# Side chains at the interface of a minibinder and a methyltransferase

Our starting design is an 89-residue minibinder that lays its β-strands across a helical stretch near the target's N-terminus, while its first helix rests against the target's own strands. That target is an S-adenosylmethionine-dependent methyltransferase from Natrialbaceae.

The target: MTAADSFDSIAPFYDAVHQQQADIEFYRDLALECDGPVLEVGCGTGRIYLELRRAGVDVTGIDISADSLDALRDKATQDDLAVDVRQADMRTFDPEPGREYALVIVPFRTFLYLQTVDDRLAALESFHSALGPDGRLALNAFVPDPEIVAEHYGEWRARKLEIDGERYTHRTRSTVVDAVEQRVRVQTEVLDADESLVVDSSHELSLVSKAEFELLFRLSPFTSWNVFGGFELESLETATQEMVWFAE

The starting binder: SKEKVRELLKEGIVGVVTVDLEEDQDPKEIIEELEEKDEENGGIIYAAPVPEPKKIFVLTKPKDIPKVKEIVKSLGLEDFFPIELNLNQ

Folding the sequences together gives this model.
């Protein structure tokens, strides 16, 4: 088996890692460049949070899931890292008196879990209230692609995996569960060679367009914003890119 | 092993360590060295080369990421990236 053949068998995993490595590096570099404390919204089990702490960043993490925060704390204990994480709802989060953040980050899918315009505006107000006078918000989200929705939603998209000589099928399916509110369910399955389920999961996200983000920022307390098409701050030109938003 | 891979996948969260290689490094040789160092610890479930850019991709349990990092460092490899990958995403 050649190196190219071996890579093809694990490509779905590598593609996912590549995406996540880019955002971790981006947010770490932003955090290291700012002169002050950082707030991570939706810190989960610490995928980005712990990398920031390892780099010496003064970062506070919030998440709605107490179980996720417990997992984060367990990992931190294993690494002898002190952490500052708390259970909080991003729509109503109120920072400690006297605490102002230089940077608020909302990585990955966290913002897309907000299901209504009012919830999104409440979250933006909370983020703004947490920032000091020269602080900024950074968040990222995918671009909803109308061609993908029209042509591929409802269908399983499958890729073959071969790991250590064993064949698996990794497949995903996105379905519209509320067309008026633009909510989708993303299902992920991994099947073994006998077509038995090894992984079976789903979650719901909102499709939030570039135009809606613009309107949300105009209605928010933020007074300036801009968007890029990726973590190297390139221009946003195609729906295959990631939106990276800054607001002040 | 086959059972280890299936068990890892069923947890829904996998550990991954990618190792960036220099042009003159042979991924196959390095994978063999990593697996030899890992012999008794069993942290490496699977490893494969990545041709472009030239890397090694290592699958492990999330709890074993620290073990894999130490093995990678013991071979003088300092350019690596550990991550937990959630298969439910």
């Amino acid at each position: 088996m050649t190196a190219a053949d071996s890579f093809d068998s694990i490509a779905p995993f590598y593609d996912a890692v590549h995406q996540q490595q880019a955002d971790i590096e981006f947010y770490r570099d932003l955090a290291l460049e700012c002169d002050g404390p950082v707030l991570e919204v939706g810190c989960g089990t610490g995928r980005i949070y712990l990398e920031l702490r390892r780099a010496g960043v003064d970062v506070t993490g919030i998440d709605i899931s107490a179980d996720s925060l417990d997992a984060l704390r367990d990992k931190a204990t294993q690494d002898d890292l002190a952490v500052d994480v708390r259970q909080a709802d991003m729509r109503t989060f109120d920072p400690e008196p006297g605490r102002e953040y230089a940077l608020v980050i909302v990585p990955f899918r966290t913002f897309l879990y907000l299901q209504t315009v009012d919830d999104r505006l409440a979250a933006l107000e909370s983020f703004h209230s947490a920032l000091g006078p020269d602080g900024r918000l950074a968040l990222n989200a995918f671009v909803p692609d109308p061609e993908i929705v029209a042509e591929h939603y409802g269908e399983w998209r499958a890729r073959k995996l071969e790991i250590d000589g064993e064949r698996y099928t990794h497949r995903t399916r996105s379905t519209v569960v509320d067309a008026v509110e633009q909510r989708v369910r993303v299902q992920t399955e991994v099947l073994d060679a006998d077509e038995s389920l090894v992984v079976d999961s789903s979650h719901e996200l909102s499709l939030v367009s570039k135009a809606e983000f613009e309107l949300l920022f105009r209605l928010s307390p933020f007074t300036s914003w801009n968007v890029f098409g990726g973590f190297e701050l390139e221009s946003l030109e195609t729906a295959t890119q990631e939106m990276v938003w800054f607001a002040e | 092993s086959k059972e280890k891979v299936r068990e890892l996948l069923k947890e829904g969260i996998v550990g991954v360590v990618t190792v960036d290689l220099e042009e003159d490094q042979d991924p196959k040789e390095i994978i063999e060295e990593l697996e030899e160092k890992d012999e008794e610890n069993g942290g490496i479930i699977y490893a494969a080369p990545v041709p472009e850019p030239k890397k090694i991709f290592v699958l492990t349990k999330p709890k074993d990421i620290p073990k894999v990092k130490e093995i990678v460092k013991s071979l003088g490899l300092e350019d690596f990236f550990p991550i937990e990958l959630n298969l439910n995403q």

The contact is largely hydrophobic. Binder residues Phe57, Leu59 and Leu85 gather around target Phe13, and toward the edge, binder Glu84 pairs with target Lys75. All the structures and binding effects we discuss are computed, not measured. Each step modifies the baseline, meaning the best design so far, and is judged against it.

## Step 1: Leu9→Tyr

We begin in the binder's first helix, where Leu9 touches target Phe13, Ile163 and Tyr168. With tyrosine here, predicted affinity is much higher, and this becomes our baseline.

The binder shifts its pose. Tyr9 keeps target Phe13, reaches Leu161, Val190 and Val199, and hydrogen-bonds to His170. The likely attraction is a double fit: a broad ring for the hydrophobic surface, and a hydroxyl for the histidine within it.

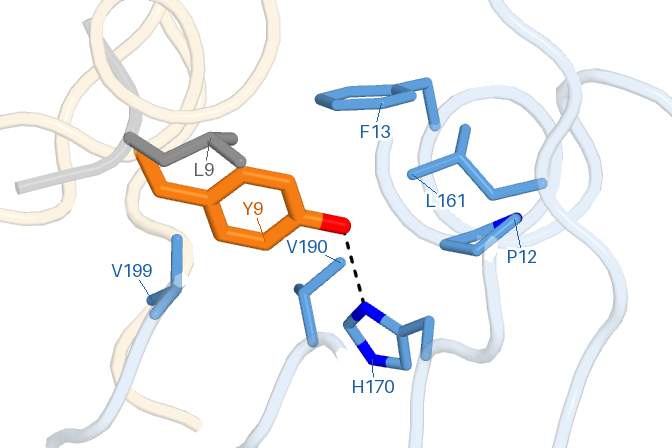
Leu9→Tyr near target Phe13 and His170, with the old binder laid onto the new pose, the old side chain gray, the new one orange and target residues blue. Throughout, dashed lines are the polar contacts of just the one model drawn; the text goes by what most predictions agree on, which may be fewer bonds.

## Step 2: Ile83→Val

On the binder's fourth strand, Ile83 lies against target Gln21 and Ile24. We shorten it to valine, and the modelled interface deteriorates sharply. Val83 only grazes target Val17, so the missing carbon seems to supply necessary reach. Isoleucine stays.

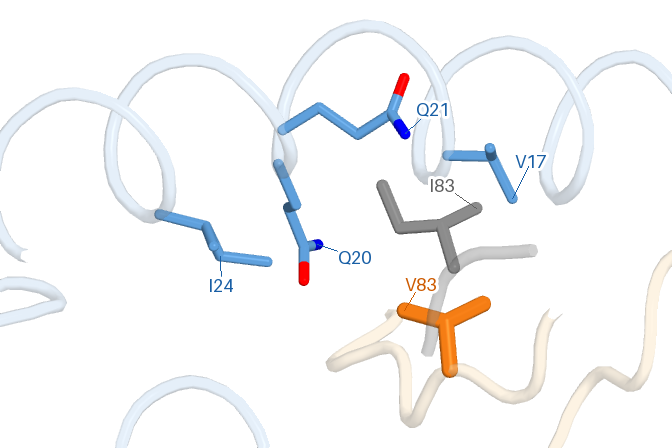
Ile83→Val beside target Val17, Gln21 and Ile24.

## Step 3: Tyr46→Phe and Pro49→Ile

Both replacements fall on the binder's second strand. Tyr46 contacts target Ile10, Ile163 and Asp164, hydrogen-bonding to the Asp164 backbone, while Pro49 has no consistent partner. The pair underperforms in silico and is dropped.

Phe46 loses target Asp164, and Ile49 merely brushes target Ala4, Ser6 and Phe7. The cost could come from the missing hydroxyl, the missing proline, or both.

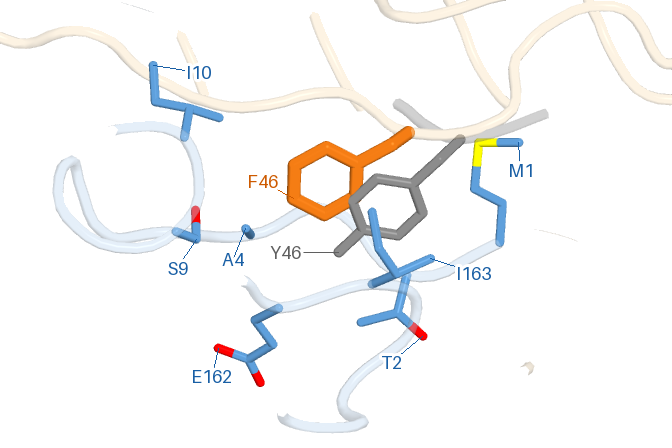
Tyr46→Phe near target Ile10 and Ile163.

## Step 4: Arg6→Trp and Pro51→Leu

Binder Arg6, in the first helix, leans on target Val198, and binder Pro51, in a loop, meets target Phe7. Predicted binding is greatly reduced when they become tryptophan and leucine. The binder can no longer be placed reliably, so contacts cannot tell us which replacement is responsible. We keep neither.

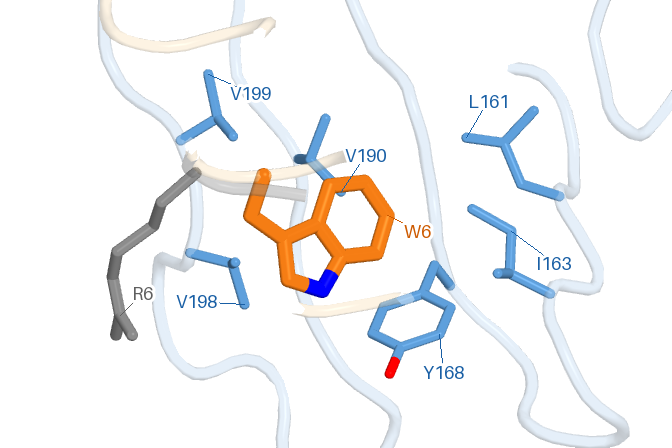
Arg6→Trp with target Tyr168, Val190 and Val198.

## Step 5: Arg6→Tyr and Glu84→Tyr

Now tyrosine replaces both binder Arg6, beside target Val198, and the fourth strand's Glu84, which forms the salt bridge to target Lys75. This is predicted to be strongly deleterious, and the baseline holds. No dependable binding arrangement emerges. Losing the charge pair may contribute, but this step cannot separate the replacements.

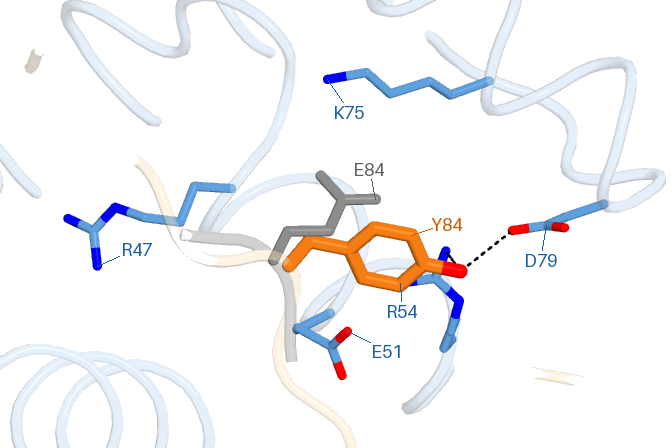
Glu84→Tyr near target Arg54, Lys75 and Asp79.

## Step 6: Leu8→Trp and Glu52→Ile

Leu8, in the binder's first helix, sits against target Phe13, while binder loop residue Glu52 skims target Tyr14. With tryptophan and isoleucine there, the design underperforms badly in silico and is set aside. Its position on the target is uncertain. Crowding by the bulky indole is conceivable, though we have no contacts to confirm it.

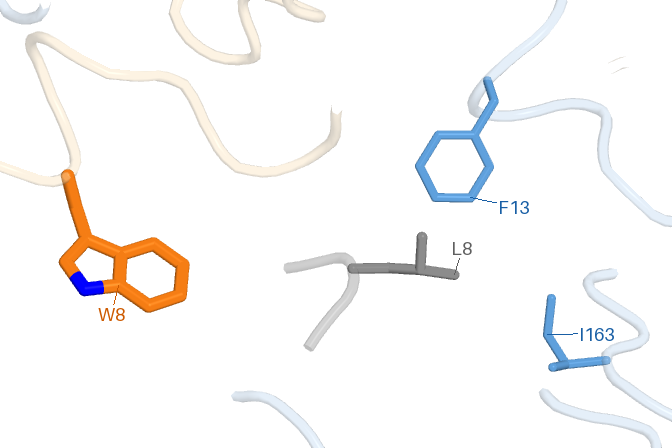
Leu8→Trp near target Phe13 and Ile163, with the variant laid onto the earlier pose.

## Step 7: Ser1→Ile and Asn86→His

The binder's N-terminal Ser1 makes backbone hydrogen bonds with target Glu166 and Tyr168. Its fourth-strand Asn86 makes one with target Gln20 and also touches Phe108. After both replacements, predicted affinity is far lower, so we keep the originals.

No trustworthy pose remains to explain why. Backbone bonds can depend on the shape a side chain encourages, which might matter at either site.

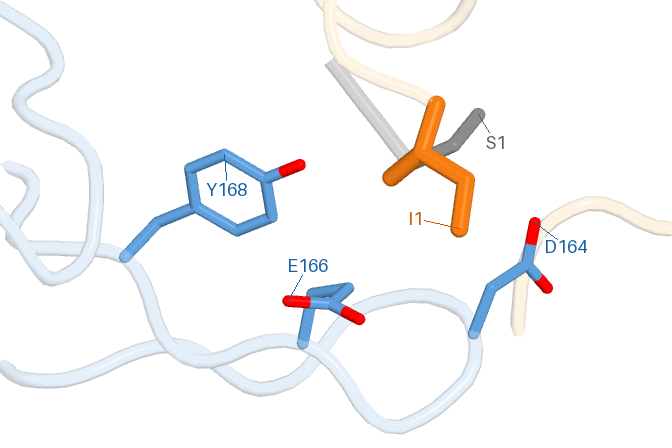
Ser1→Ile beside target Asp164, Glu166 and Tyr168.

## Step 8: Pro49→Gln

Here glutamine replaces binder Pro49, the second-strand residue with no lasting target contact. The modelled interface deteriorates severely, and proline stays. The variant finds no reliable placement, and lost contacts at this position cannot account for that. Perhaps proline's restricted backbone helps position its neighbors.

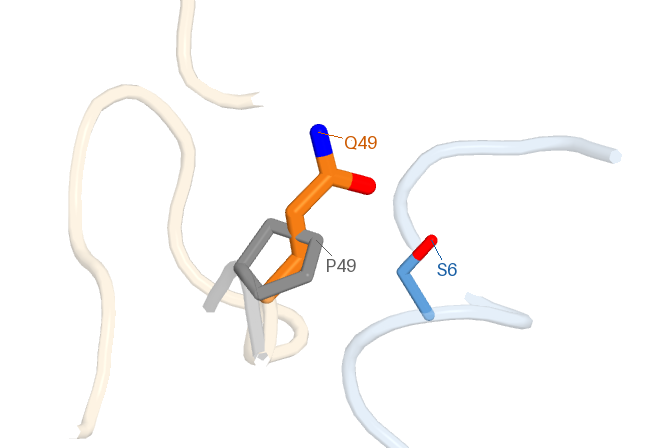
Pro49→Gln near target Ser6, with the variant laid onto the earlier pose.

## Step 9: Glu52→Trp

What about tryptophan in the binder loop where Glu52 just reaches target Tyr14? Predicted binding is reduced, and the baseline stands. Trp52 finds no regular partner, so we have probably traded a well-solvated charge for an exposed hydrophobic ring.

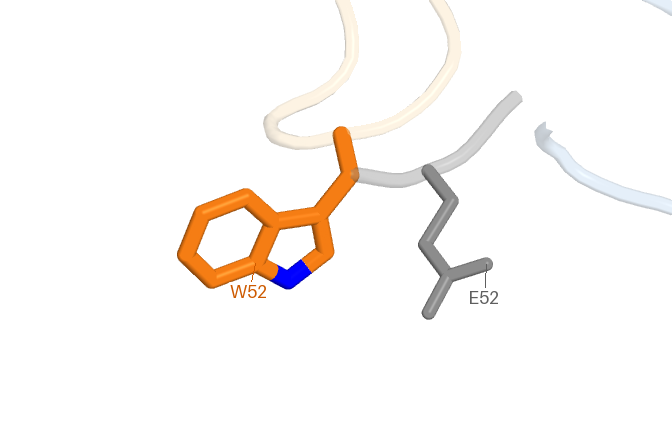
Glu52→Trp, with no target residue close enough to be drawn.

## Step 10: Leu85→Ile and Asn88→Leu

Binder Leu85, on the fourth strand, touches target Ala16, Val17 and Gln20. In the loop beyond it, Asn88 has a backbone hydrogen bond with target His203. The double replacement outperforms the baseline in silico, and we carry both forward alongside Tyr9.

Ile85 adds target Phe13 to its contacts. Leu88 keeps the backbone bond and settles against target Thr188 and Ser201. A β-branched residue suits a strand, and leucine offers more nonpolar surface, so either could be helping.

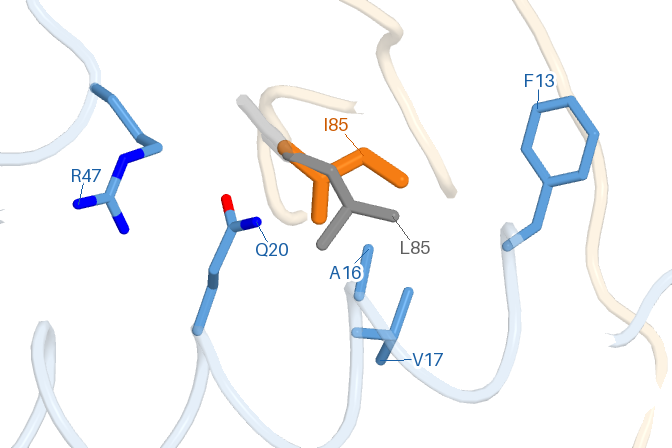
Leu85→Ile among target Phe13, Ala16, Val17 and Gln20.

## Step 11: Val5→Ile and Tyr46→Phe

In the binder's first helix, Val5 nestles among target Ile163, Tyr168, Val190 and Val198. Binder Tyr46 still touches target Ile163 and bonds to the Asp164 backbone. Replacing both is predicted to be deleterious, and neither replacement is kept.

Ile5 gains target Leu161, but binder Tyr9 loses that partner and Phe13, and Phe46 cannot make the hydrogen bond. Competition between helix neighbors may matter, as may the hydroxyl that step 3 also removes.

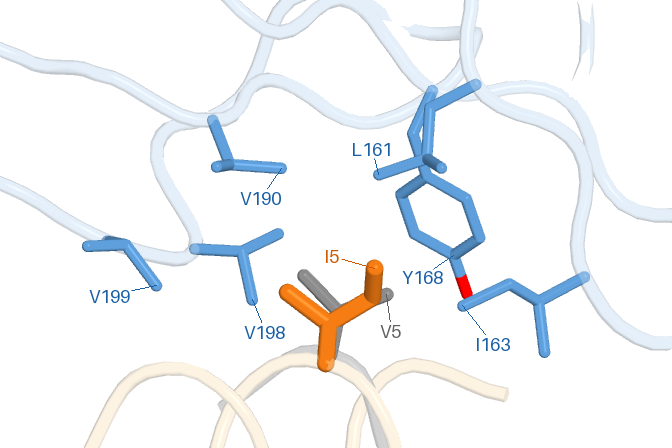
Val5→Ile among target Leu161, Ile163, Tyr168 and Val190.

## Step 12: Pro49→Arg and Phe81→Lys

Positive charges now replace binder Pro49, still without a steady partner, and the fourth strand's Phe81, which rests on target Gln21. Predicted affinity is lower, so the baseline remains.

Lys81 forms a salt bridge with target Glu25, while Arg49 only skirts target Asp5 and Ile10. Elsewhere, binder Ser1 and Tyr46 lose their hydrogen bonds to target Asp164. The new charge pair apparently cannot offset the disturbance.

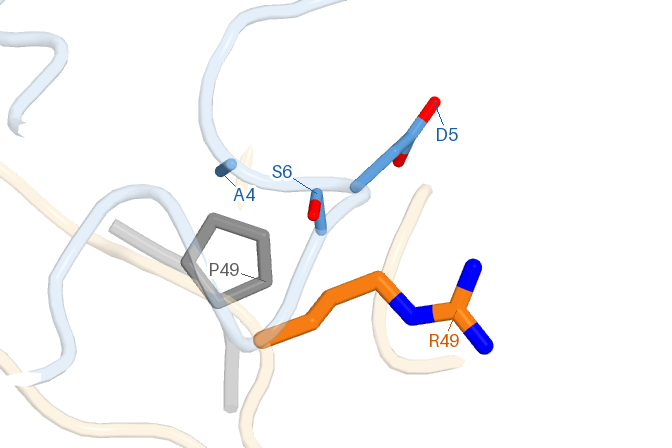
Pro49→Arg near target Ala4, Asp5 and Ser6.

## Step 13: Glu84→His

We return to binder Glu84, the partner of target Lys75, and replace it alone with histidine. Predicted binding falls steeply, and we retain glutamate. His84 makes only glancing contacts, including with target Arg47, Arg54 and Lys75. A mostly neutral ring is probably a poor substitute for a carboxylate among these basic residues.

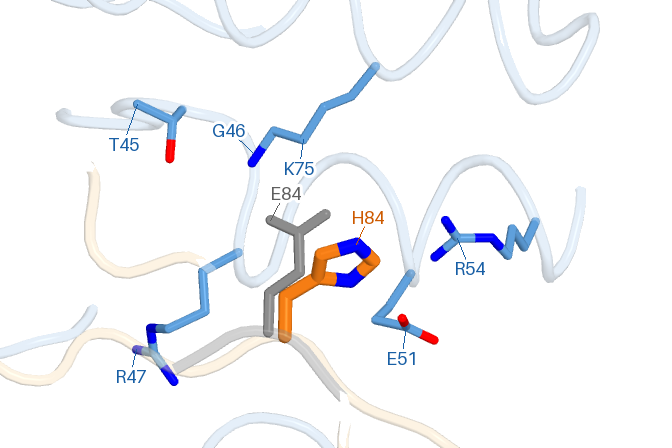
Glu84→His with target Arg47, Glu51, Arg54 and Lys75.

## Step 14: Glu84→Arg

Arginine at the same binder position reverses the charge facing target Lys75. This variant underperforms by a wide margin in silico and is discarded. Arg84 does find a salt bridge, with target Glu51, but it gives up Lys75 and approaches target Arg54, where repulsion likely adds to the cost.

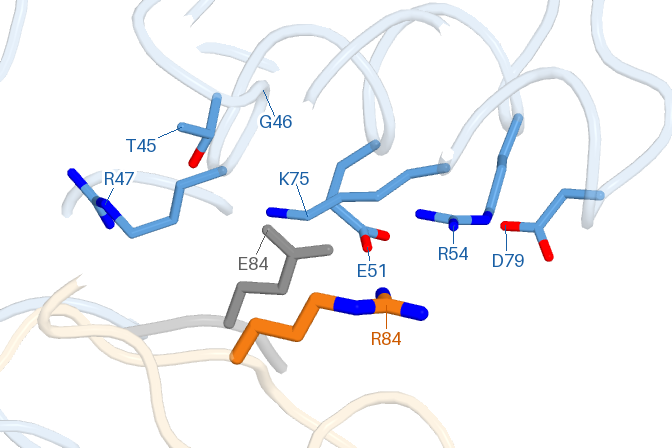
Glu84→Arg with target Glu51, Arg54 and Lys75.

## Step 15: Phe81→Lys

This time lysine alone replaces binder Phe81, next to target Gln21. Predicted binding is essentially unchanged, and the baseline keeps phenylalanine.

Lys81 makes only light contact with Gln21, so the aromatic ring appears dispensable. That points toward Pro49→Arg as the liability in step 12, although the lysine finds a different partner there.

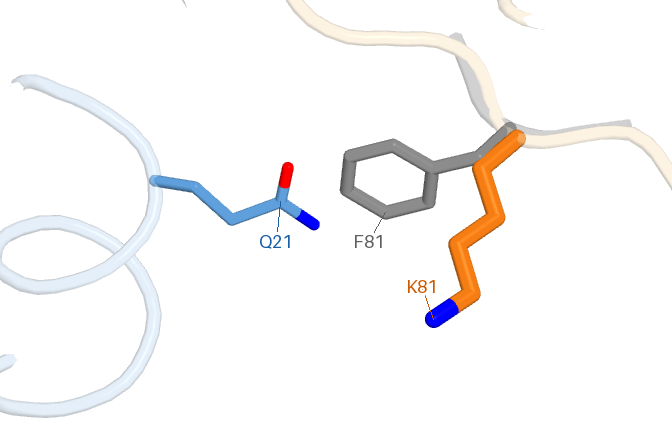
Phe81→Lys beside target Gln21.

## Step 16: Glu84→Tyr

Tyrosine, now on its own, replaces binder Glu84 opposite target Lys75. The modelled interface deteriorates greatly, and glutamate stays.

Tyr84 looks well connected, lying against target Leu50, Arg54 and Lys75 and hydrogen-bonding to Arg54 and Asp79. Yet like histidine and arginine it lacks a negative charge, which is the simplest inferred explanation for all three results.

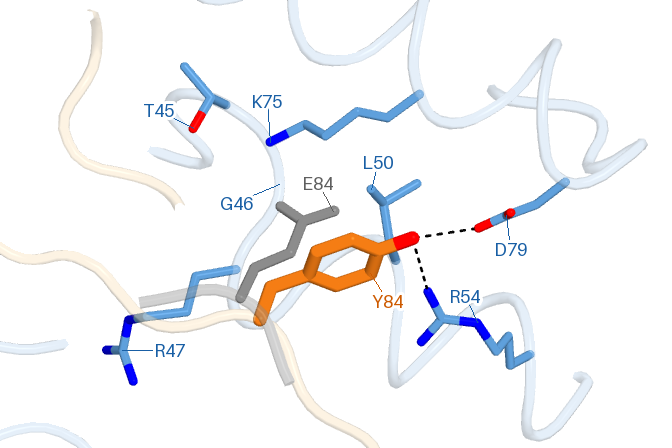
Glu84→Tyr among target Leu50, Arg54, Lys75 and Asp79.

## The design with Leu9→Tyr, Leu85→Ile and Asn88→Leu

Our best design overall comes from step 10. It far outperforms the start in silico, and its interface is predicted with confidence.

Its sequence: SKEKVRELYKEGIVGVVTVDLEEDQDPKEIIEELEEKDEENGGIIYAAPVPEPKKIFVLTKPKDIPKVKEIVKSLGLEDFFPIEINLLQ

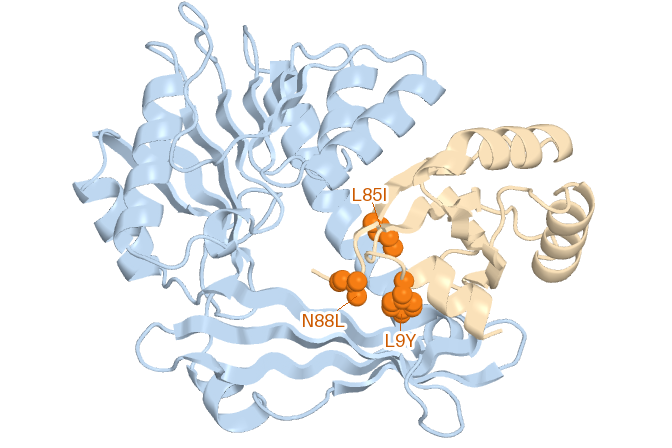
The whole final complex, with the target pale blue, the binder pale orange and the side chains that differ from the start as orange spheres.

## What this target wants from a binder

The predictions favor hydrophobic cover over target Phe13 and Val17, supported by well-placed polar groups. The clearest gain is binder Tyr9, with its ring against the target's strands and its hydroxyl at target His170. On the binder's fourth strand, they favor isoleucine's reach at position 83 and glutamate at 84, facing target Lys75. Binder Ile85 and Leu88 are favored as a pair, while position 81 tolerates lysine.

They also favor keeping binder Pro49 and, more tentatively, Tyr46, which is never replaced alone. They argue against shortening Ile83, putting tryptophan at position 52 where it has no partner, and giving up the negative charge at position 84, even for a side chain that touches more of the target.